# Editing a minibinder against glutathione S-transferase

The target is a glutathione S-transferase from Pseudomonadota. Its site combines a hydrophobic, largely helical patch with a rim of charged and polar residues.

Target sequence: MMRLRYSPTSPFVRKVSVCALELELDTLIERIPTNPWDPASDIAVDNPLGRVPALTLDDGTLLYDSPVICEYLDSLAGSGRLFPVASVARWTALRRQALADGLLDTAITVFIEQVRRPQGLRWADWVEFQQTAVTRTLDALEGEAELLEIGAPTIGEIAIACALDWLVFRGVRPDWREQRPRLAAWHGEICQRPAFVVTVPREPS

Starting binder, 73 residues: MVRLRPISDRMAETIFRYVKQYREEAGNKDLDARFVRENGDHVLVVKRYDPDADAFVVVARYRYDGSGPVRRR

Predicted complex (target, then binder):
């Protein structure tokens, strides 16, 4: 059985979980609860960056980060389902994943400034710079929202949906739906897929 | 709008198992799933606590065939 270092709050872990469910591979994966913020965590054993997700294969092979893990899972289902093989469709899916993952990295920077950095040490201009990039990205996604798939999502759609939910979950942009009716309509439809319903982010208690 | 969406019996069982695990993790009871009959259909209803509404709201409804293990009790 493959082992996944797992956190219920990580959008990158959620992206892997959604892929596994969409591909019907979820029963082949054991989830190992891991808090990468805990100094007692041994996550660095499975990923030198100390991040979740990290996947250990049955033969001990380590895979990270989430894009590698997701493409590996797609290969187990015959390839080409979440990661198209045809030229334009493939590069579009990969670009959308990269945009969504980059949006998350930008939003995580904002979250860390607002939550973990002592209030007197926060760098307001940096936060504003990052929030401006979040706005540009959301507007670009609104502009292409009618091209996003609902019935046969690729890794691009999966990554975007996970990112948008995380922006709300952590309060980085809880209002992103305002002025973005097409993206909001698409998100409302795709998030009714079973894989999204059962993977919503949550704090462990 | 929470439309009634078709799923396989295998997926219905998977959803129920995930929601059960969600509820058991550290007291997180914000997600619930129930098997019901509606107008002759087998339906899995999923609800989540909405803090803004201070209420559980239906977030998904799935119709399944009912010929697999889910029909056992």
């Amino acid at each position: 059985m493959m082992r996944l270092r797992y956190s219920p709050t990580s959008p990158f872990v959620r992206k892997v979980s959604v892929c596994a469910l969409e591909l019907e591979l979820d029963t082949l994966i054991e989830r190992i609860p891991t808090n990468p913020w805990d100094p007692a965590s041994d996550i660095a054993v499975d990923n030198p960056l100390g991040r979740v997700p990290a996947l250990t294969l049955d033969d001990g092979t380590l895979l990270y980060d989430s894009p590698v893990i997701c493409e590996y899972l797609d290969s187990l289902a015959g390839s080409g389902r979440l990661f198209p093989v045809a030229s334009v469709a493939r590069w579009t899916a990969l670009r959308r994943q990269a945009l969504a993952d980059g949006l998350l990295d930008t939003a995580i920077t904002v979250f860390i400034e607002q939550v973990r950095r002592p209030q007197g040490l926060r760098w307001a201009d940096w936060v504003e710079f990052q929030q401006t990039a979040v706005t540009r990205t959301l507007d670009a996604l609104e502009g292409e929202a009618e091209l996003l798939e609902i019935g046969a999502p690729t890794i691009g759609e999966i990554a975007i949906a996970c990112a948008l939910d995380w922006l709300v979950f952590r309060g980085v942009r809880p209002d992103w739906r305002e002025q973005r009716p097409r993206l909001a309509a698409w998100h409302g439809e795709i998030c009714q897929r079973p894989a999204f319903v059962v993977t919503v982010p949550r704090e462990p208690s | 709008m929470v439309r009634l969406r078709p799923i396989s019996d295998r997926m219905a069982e998977t959803i129920f198992r995930y929601v059960k695990q969600y509820r058991e993790e550290a007291g997180n009871k914000d997600l619930d799933a129930r098997f019901v009959r509606e107008n002759g259909d087998h339906v899995l209803v999923v609800k989540r606590y909405d803090p803004d509404a201070d209420a559980f709201v239906v977030v998904a409804r799935y119709r399944y065939d009912g010929s697999g293990p889910v029909r056992r009790r």

All structures here, and all gains, losses and neutral results, are computed rather than measured. Each mutant is compared with the parent sequence, meaning the best design so far. Edits always refer to the binder.

## Tyr22Gln and Val58Pro

Problem: What follows from Tyr22Gln in helix 1 with Val58Pro in strand 3?

Solution: The pair is predicted to be strongly deleterious. Tyr22 originally rests against target Val200 and Arg202, while Val58 makes no lasting contact. The mutant cannot be placed reliably, and neither edit can be singled out.

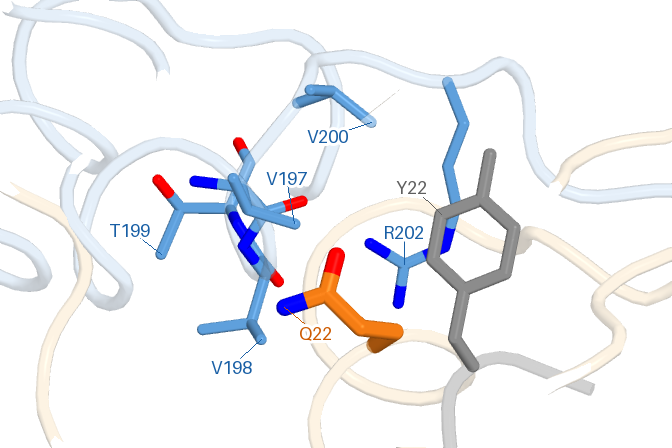
Tyr22Gln overlaid on the parent's pose, with the old side chain gray, the new one orange and target residues, including Val200 and Arg202, blue. These views use one predicted model apiece and draw its polar contacts as dashes; the discussion ignores those that don't recur across predictions.

## Tyr22Ile, Ala26Gly and Arg48Glu

Problem: How do Tyr22Ile, the loop edit Ala26Gly and the strand 2 edit Arg48Glu fare together?

Solution: The calculation heavily disfavors them, finding no dependable binding mode. In the parent sequence, Tyr22 and Arg48 both meet target Val200, and Ala26 contacts target Pro204 and Ser205. Any of the edits could be responsible.

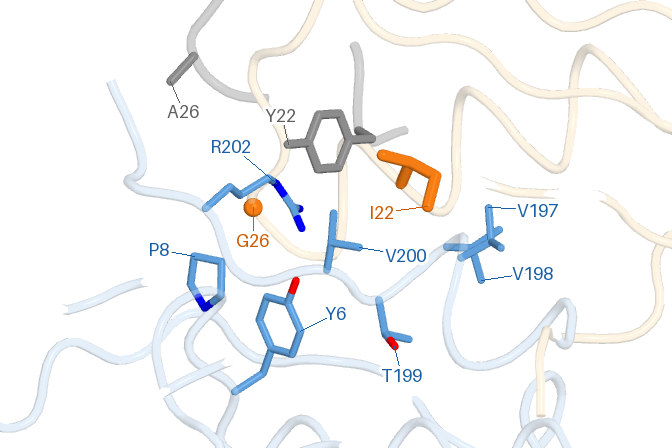
Ala26Gly and Tyr22Ile overlaid on the parent's pose, near target Tyr6, Val200 and Arg202.

## Arg3Gln and Tyr18Glu

Problem: What do Arg3Gln in the opening loop and Tyr18Glu in helix 1 do?

Solution: They are expected to reduce affinity sharply. Position 3 only grazes the target either way. Tyr18 lies against target Leu21, Asp26 and Val198; glutamate keeps only Val198 and adds a salt bridge to target Arg31. That charge pair probably cannot replace the ring's broad packing.

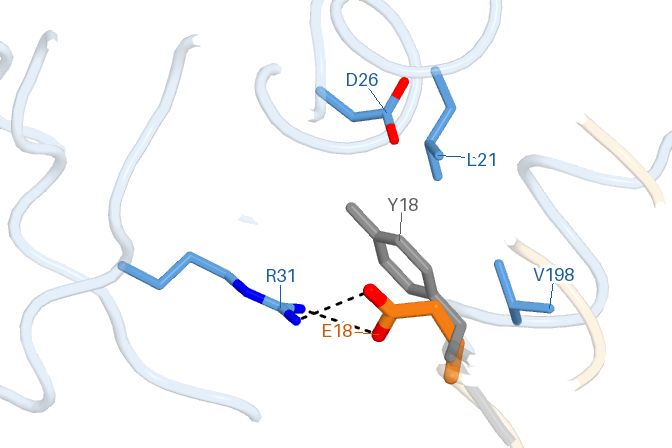
Tyr18Glu with target Leu21, Asp26, Arg31 and Val198.

## Val59Phe

Problem: What is the effect of Val59Phe in strand 3?

Solution: It is predicted to be deleterious. Valine skims target Gln192 and Val197, whereas phenylalanine presses against both and Cys191. However, binder Ala26 loses its backbone hydrogen bond to target Ser205, suggesting that the added bulk disturbs the fit elsewhere.

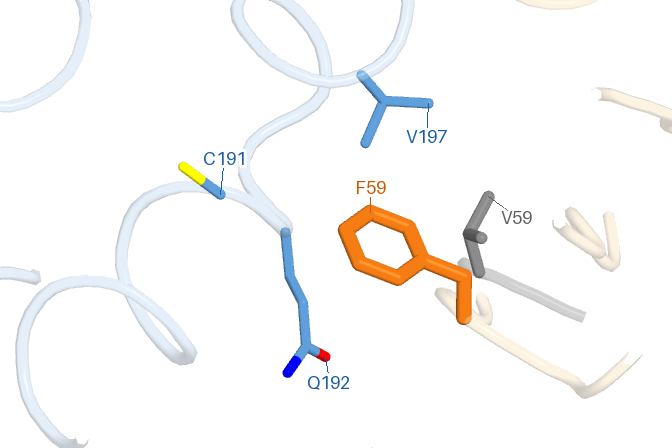
Val59Phe with target Cys191, Gln192 and Val197.

## Arg5Met and Arg48Val

Problem: What happens when Arg5Met and Arg48Val make two charged positions hydrophobic?

Solution: The mutant is strongly disfavored by the calculation and has no reliable placement. Methionine cannot reproduce the salt bridge from loop residue Arg5 to target Glu189, and valine may not reach target Val200 as Arg48 does. Their effects are not separated.

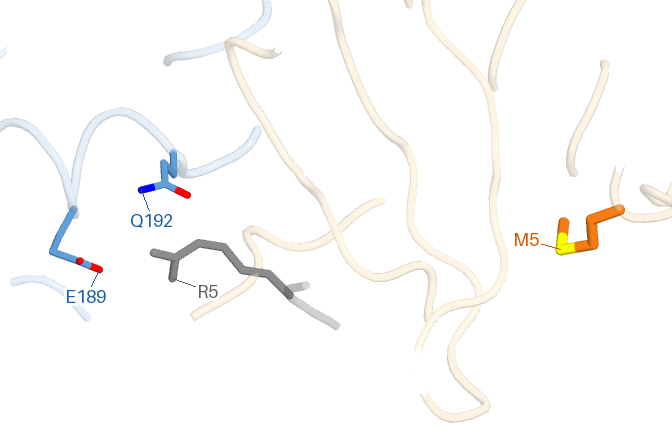
Arg5Met overlaid on the parent's pose, near target Glu189 and Gln192.

## Met1Glu and Ala26Gln

Problem: How does the design respond to two loop edits, Met1Glu and Ala26Gln?

Solution: They are predicted to be beneficial, and this mutant becomes the parent sequence. Position 1 has no stable contact before or after. Position 26 leaves target Pro204 and Ser205 for Tyr6, plausibly through glutamine's longer reach, although that edit is not isolated. Binder Ile7 gains packing with target Pro194 and binder Asp30 pairs with target Arg202, while binder Val46 leaves target Val197.

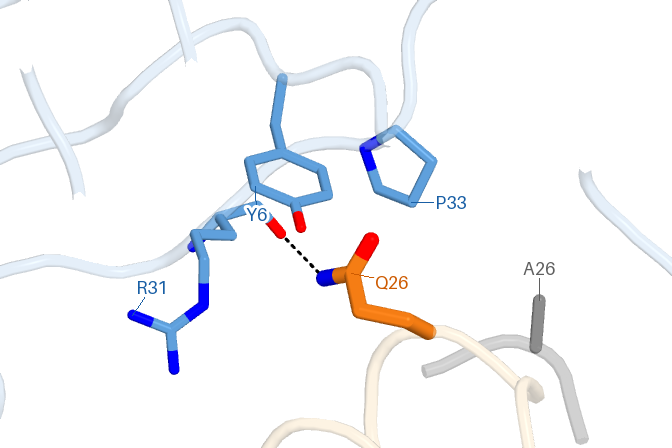
Ala26Gln near target Tyr6, Arg31 and Pro33, with the old binder overlaid on the new pose.

## Arg5Asn

Problem: What does Arg5Asn, a shorter and uncharged replacement, do?

Solution: It is expected to enhance affinity and is carried forward. The salt bridge to target Glu189 and hydrogen bond to target Gln192 disappear, as does binder Gln21's hydrogen bond to target Arg31. Binder Thr14 now meets target Leu21, but the contacts do not clearly explain the gain.

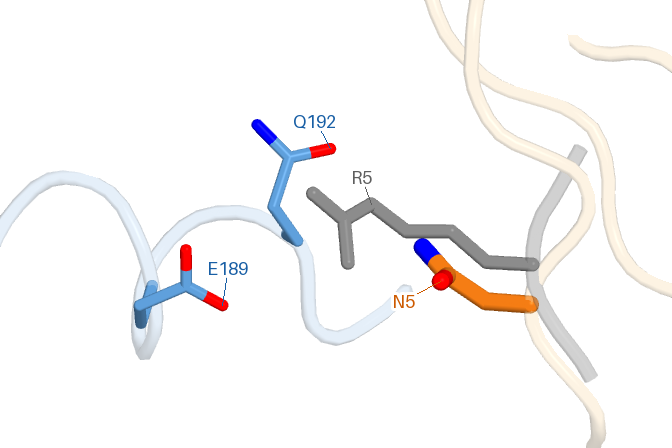
Arg5Asn with target Glu189 and Gln192.

## Tyr22Gln

Problem: How does Tyr22Gln fare alone?

Solution: The calculation strongly disfavors it and yields no trustworthy complex. Tyr22 only brushes target Tyr6 in this parent sequence, so its direct contacts do not account for so large a loss.

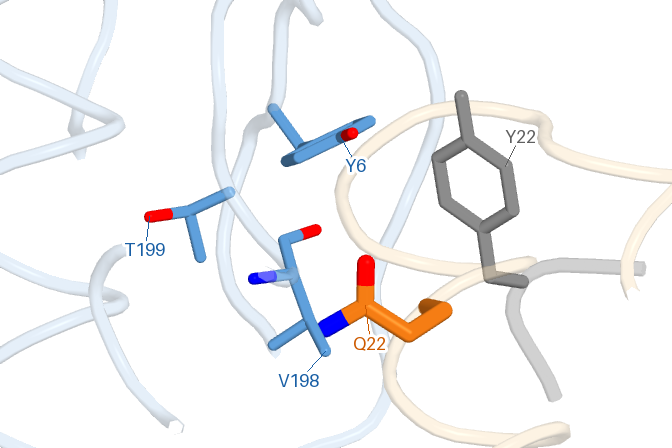
Tyr22Gln overlaid on the parent's pose, near target Tyr6, Val198 and Thr199.

## Arg17His, Arg48Phe and Ala60Met

Problem: What results from combining Arg17His in helix 1, Arg48Phe in strand 2 and Ala60Met in strand 3?

Solution: A large reduction in affinity is expected, and the pose becomes uncertain. Arg17 scarcely reaches target Thr27, but Arg48 hydrogen-bonds to the backbone of target Val197, and Ala60 sits against that valine. Phenylalanine's side chain cannot donate the bond, and methionine may crowd the site.

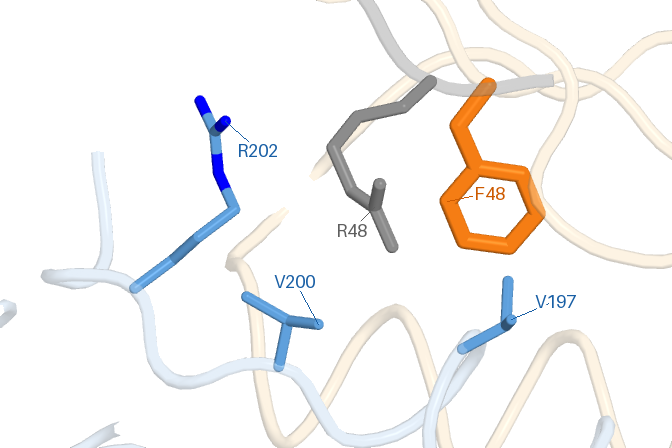
Arg48Phe overlaid on the parent's pose, near target Val197, Val200 and Arg202.

## Tyr22Phe, Arg48Asp and Tyr62Phe

Problem: What if Tyr22Phe and Tyr62Phe remove two hydroxyls while Arg48Asp reverses a charge?

Solution: The combination is predicted to be highly deleterious, with no well-defined complex. Arg48 and Tyr62 hydrogen-bond to the target backbone at Val197 and Gln192, respectively. Their replacements lack side-chain donors, which may contribute.

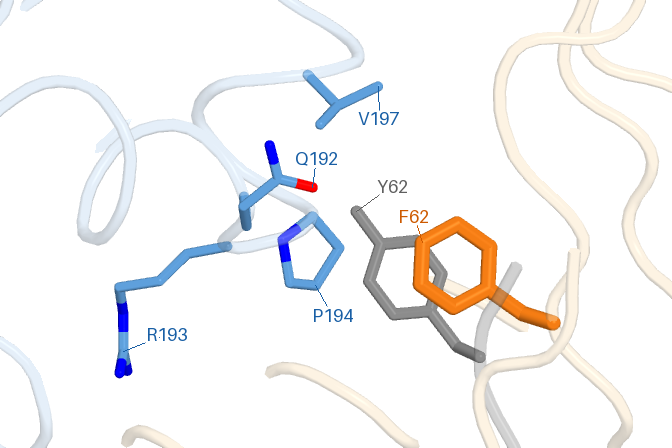
Tyr62Phe overlaid on the parent's pose, near target Gln192 and Pro194.

## Tyr18Asn

Problem: How does Tyr18Asn in helix 1 affect the design?

Solution: It is expected to reduce affinity greatly, leaving no credible pose. Tyr18 spans target Leu21, Arg31 and Val198, a surface that small, polar asparagine probably cannot cover. Here the loss belongs to position 18 alone.

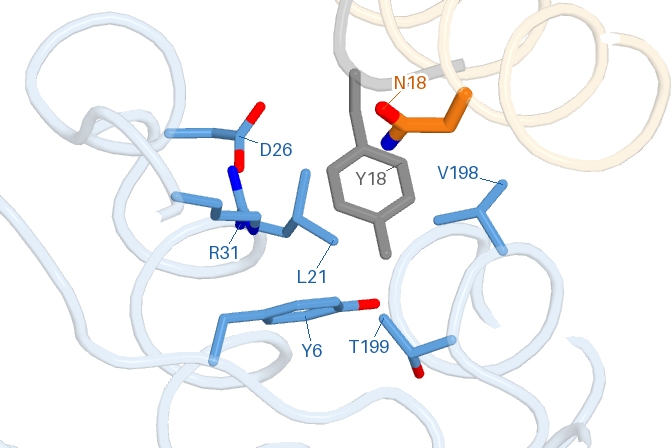
Tyr18Asn with target Leu21, Arg31 and Val198.

## Met11Gly and Ile15Met

Problem: What comes of Met11Gly and Ile15Met, one helical turn apart?

Solution: The pair is heavily disfavored by the calculation and cannot be positioned with confidence. Met11 contacts target Glu22 and Pro194, and Ile15 covers target Pro194 and Val198. Glycine removes a side chain and may loosen the helix, while methionine may fit less snugly than branched isoleucine.

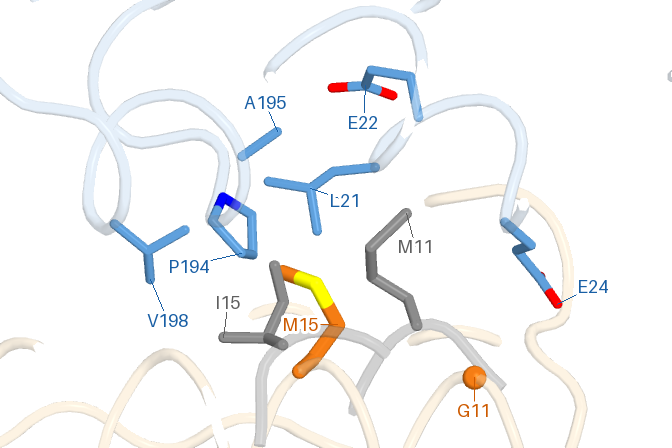
Met11Gly and Ile15Met with target Glu22, Pro194 and Val198.

## Asn5Arg, Tyr22Gln and Val58Pro

Problem: What is the joint effect of Asn5Arg, Tyr22Gln and Val58Pro?

Solution: The calculation favors them, and all three enter the parent sequence. Arg5 regains its salt bridge to target Glu189, Gln22 turns a glancing contact with target Tyr6 into a hydrogen bond, and position 58 still has no persistent partner. Binder Gln26 gains a backbone hydrogen bond to target Arg202, which loses its salt bridge with binder Asp30. Binder Val46 settles against target Val197 and Val198.

Only Met1Glu and Ala26Gln distinguish this mutant from the first, so context matters. Perhaps Gln26 helps position Gln22.

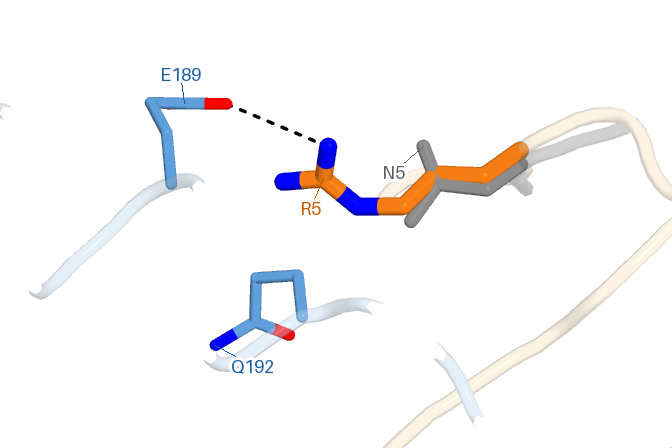
Asn5Arg with target Glu189 and Gln192.

## Tyr62Leu

Problem: What does Tyr62Leu do in strand 3?

Solution: It is predicted to be neutral and is not retained. Leucine keeps the packing against target Pro194 but loses the hydrogen bond to target Gln192. Elsewhere, binder Arg5 loses its salt bridge, and binder Ile7 and Met11 leave Pro194. New hydrogen bonds from binder Ser8 and Met11 to target Glu24 may compensate.

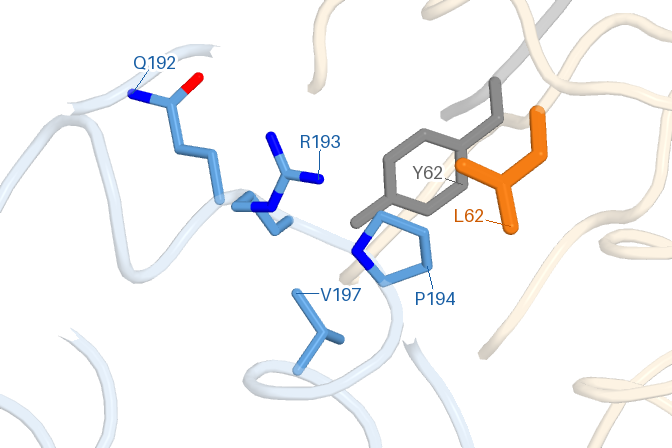
Tyr62Leu with target Gln192, Pro194 and Val197.

## Tyr18Ile, Gln22Tyr and Gln26Arg

Problem: How do Tyr18Ile, Gln22Tyr and Gln26Arg act together?

Solution: They are predicted to be severely deleterious, and the binder shifts. Ile18 keeps target Leu21 and Val198 but loses target Arg31 and Thr199. Tyr22 lacks the hydrogen bond to target Tyr6, and Arg26 holds none of glutamine's contacts. Packing by binder Met11, Val19 and Val46 also diminishes, suggesting widespread disruption.

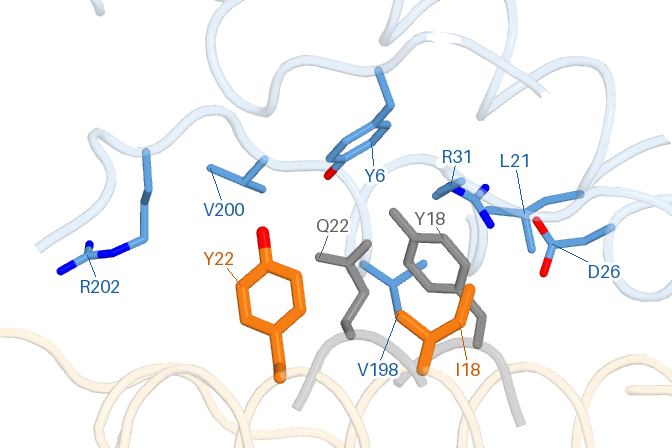
Tyr18Ile and Gln22Tyr with target Tyr6, Leu21, Arg31 and Val198.

## Arg10Pro

Problem: What follows from Arg10Pro in helix 1?

Solution: Expected affinity is essentially unchanged, and the parent sequence stays. Proline gives up the salt bridge to target Glu24, while binder Met11 gains packing there. Proline often breaks helices, but may be tolerated this near the start of one.

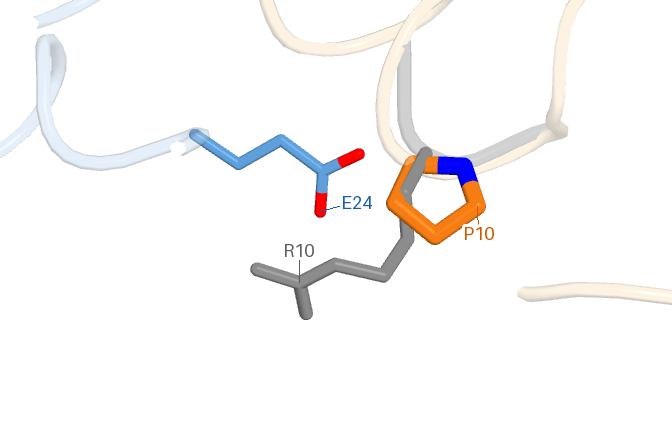
Arg10Pro with target Glu24.

## What this target wants from a binder

The best design carries Met1Glu, Tyr22Gln, Ala26Gln and Val58Pro. The calculation strongly favors it over the start and models its interface with confidence.

Final sequence: EVRLRPISDRMAETIFRYVKQQREEQGNKDLDARFVRENGDHVLVVKRYDPDADAFVPVARYRYDGSGPVRRR

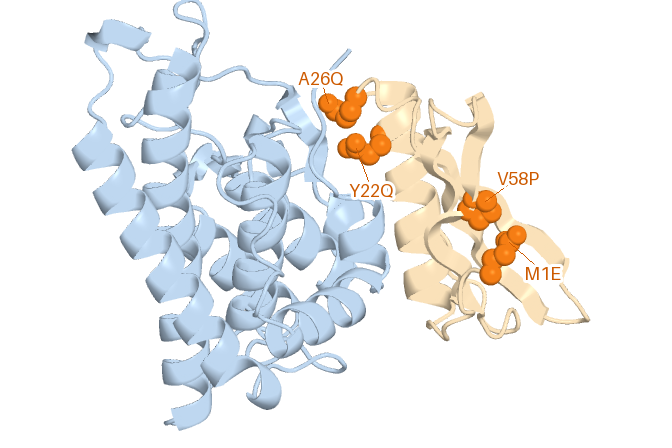
The final complex, with the target pale blue, the binder pale orange and side chains that differ from the start as orange spheres.

The predictions favor hydrophobic coverage of target Leu21, Pro194, Val197 and Val198. On the binder, the evidence is clearest for the large aromatic Tyr18. Combined edits also support keeping nonpolar Met11 and Ile15, small Ala60 and the long hydrogen-bond donor Arg48. Position 62 accepts tyrosine or leucine against target Pro194.

Near target Tyr6, the favored design has glutamines at binder positions 22 and 26, though Gln22 succeeds only alongside Glu1, Arg5, Gln26 and Pro58. The salt bridges from binder Arg5 and Arg10 appear dispensable. The predictions argue against shrinking Tyr18, placing phenylalanine at position 59, or assuming that an edit behaves alike in every parent sequence.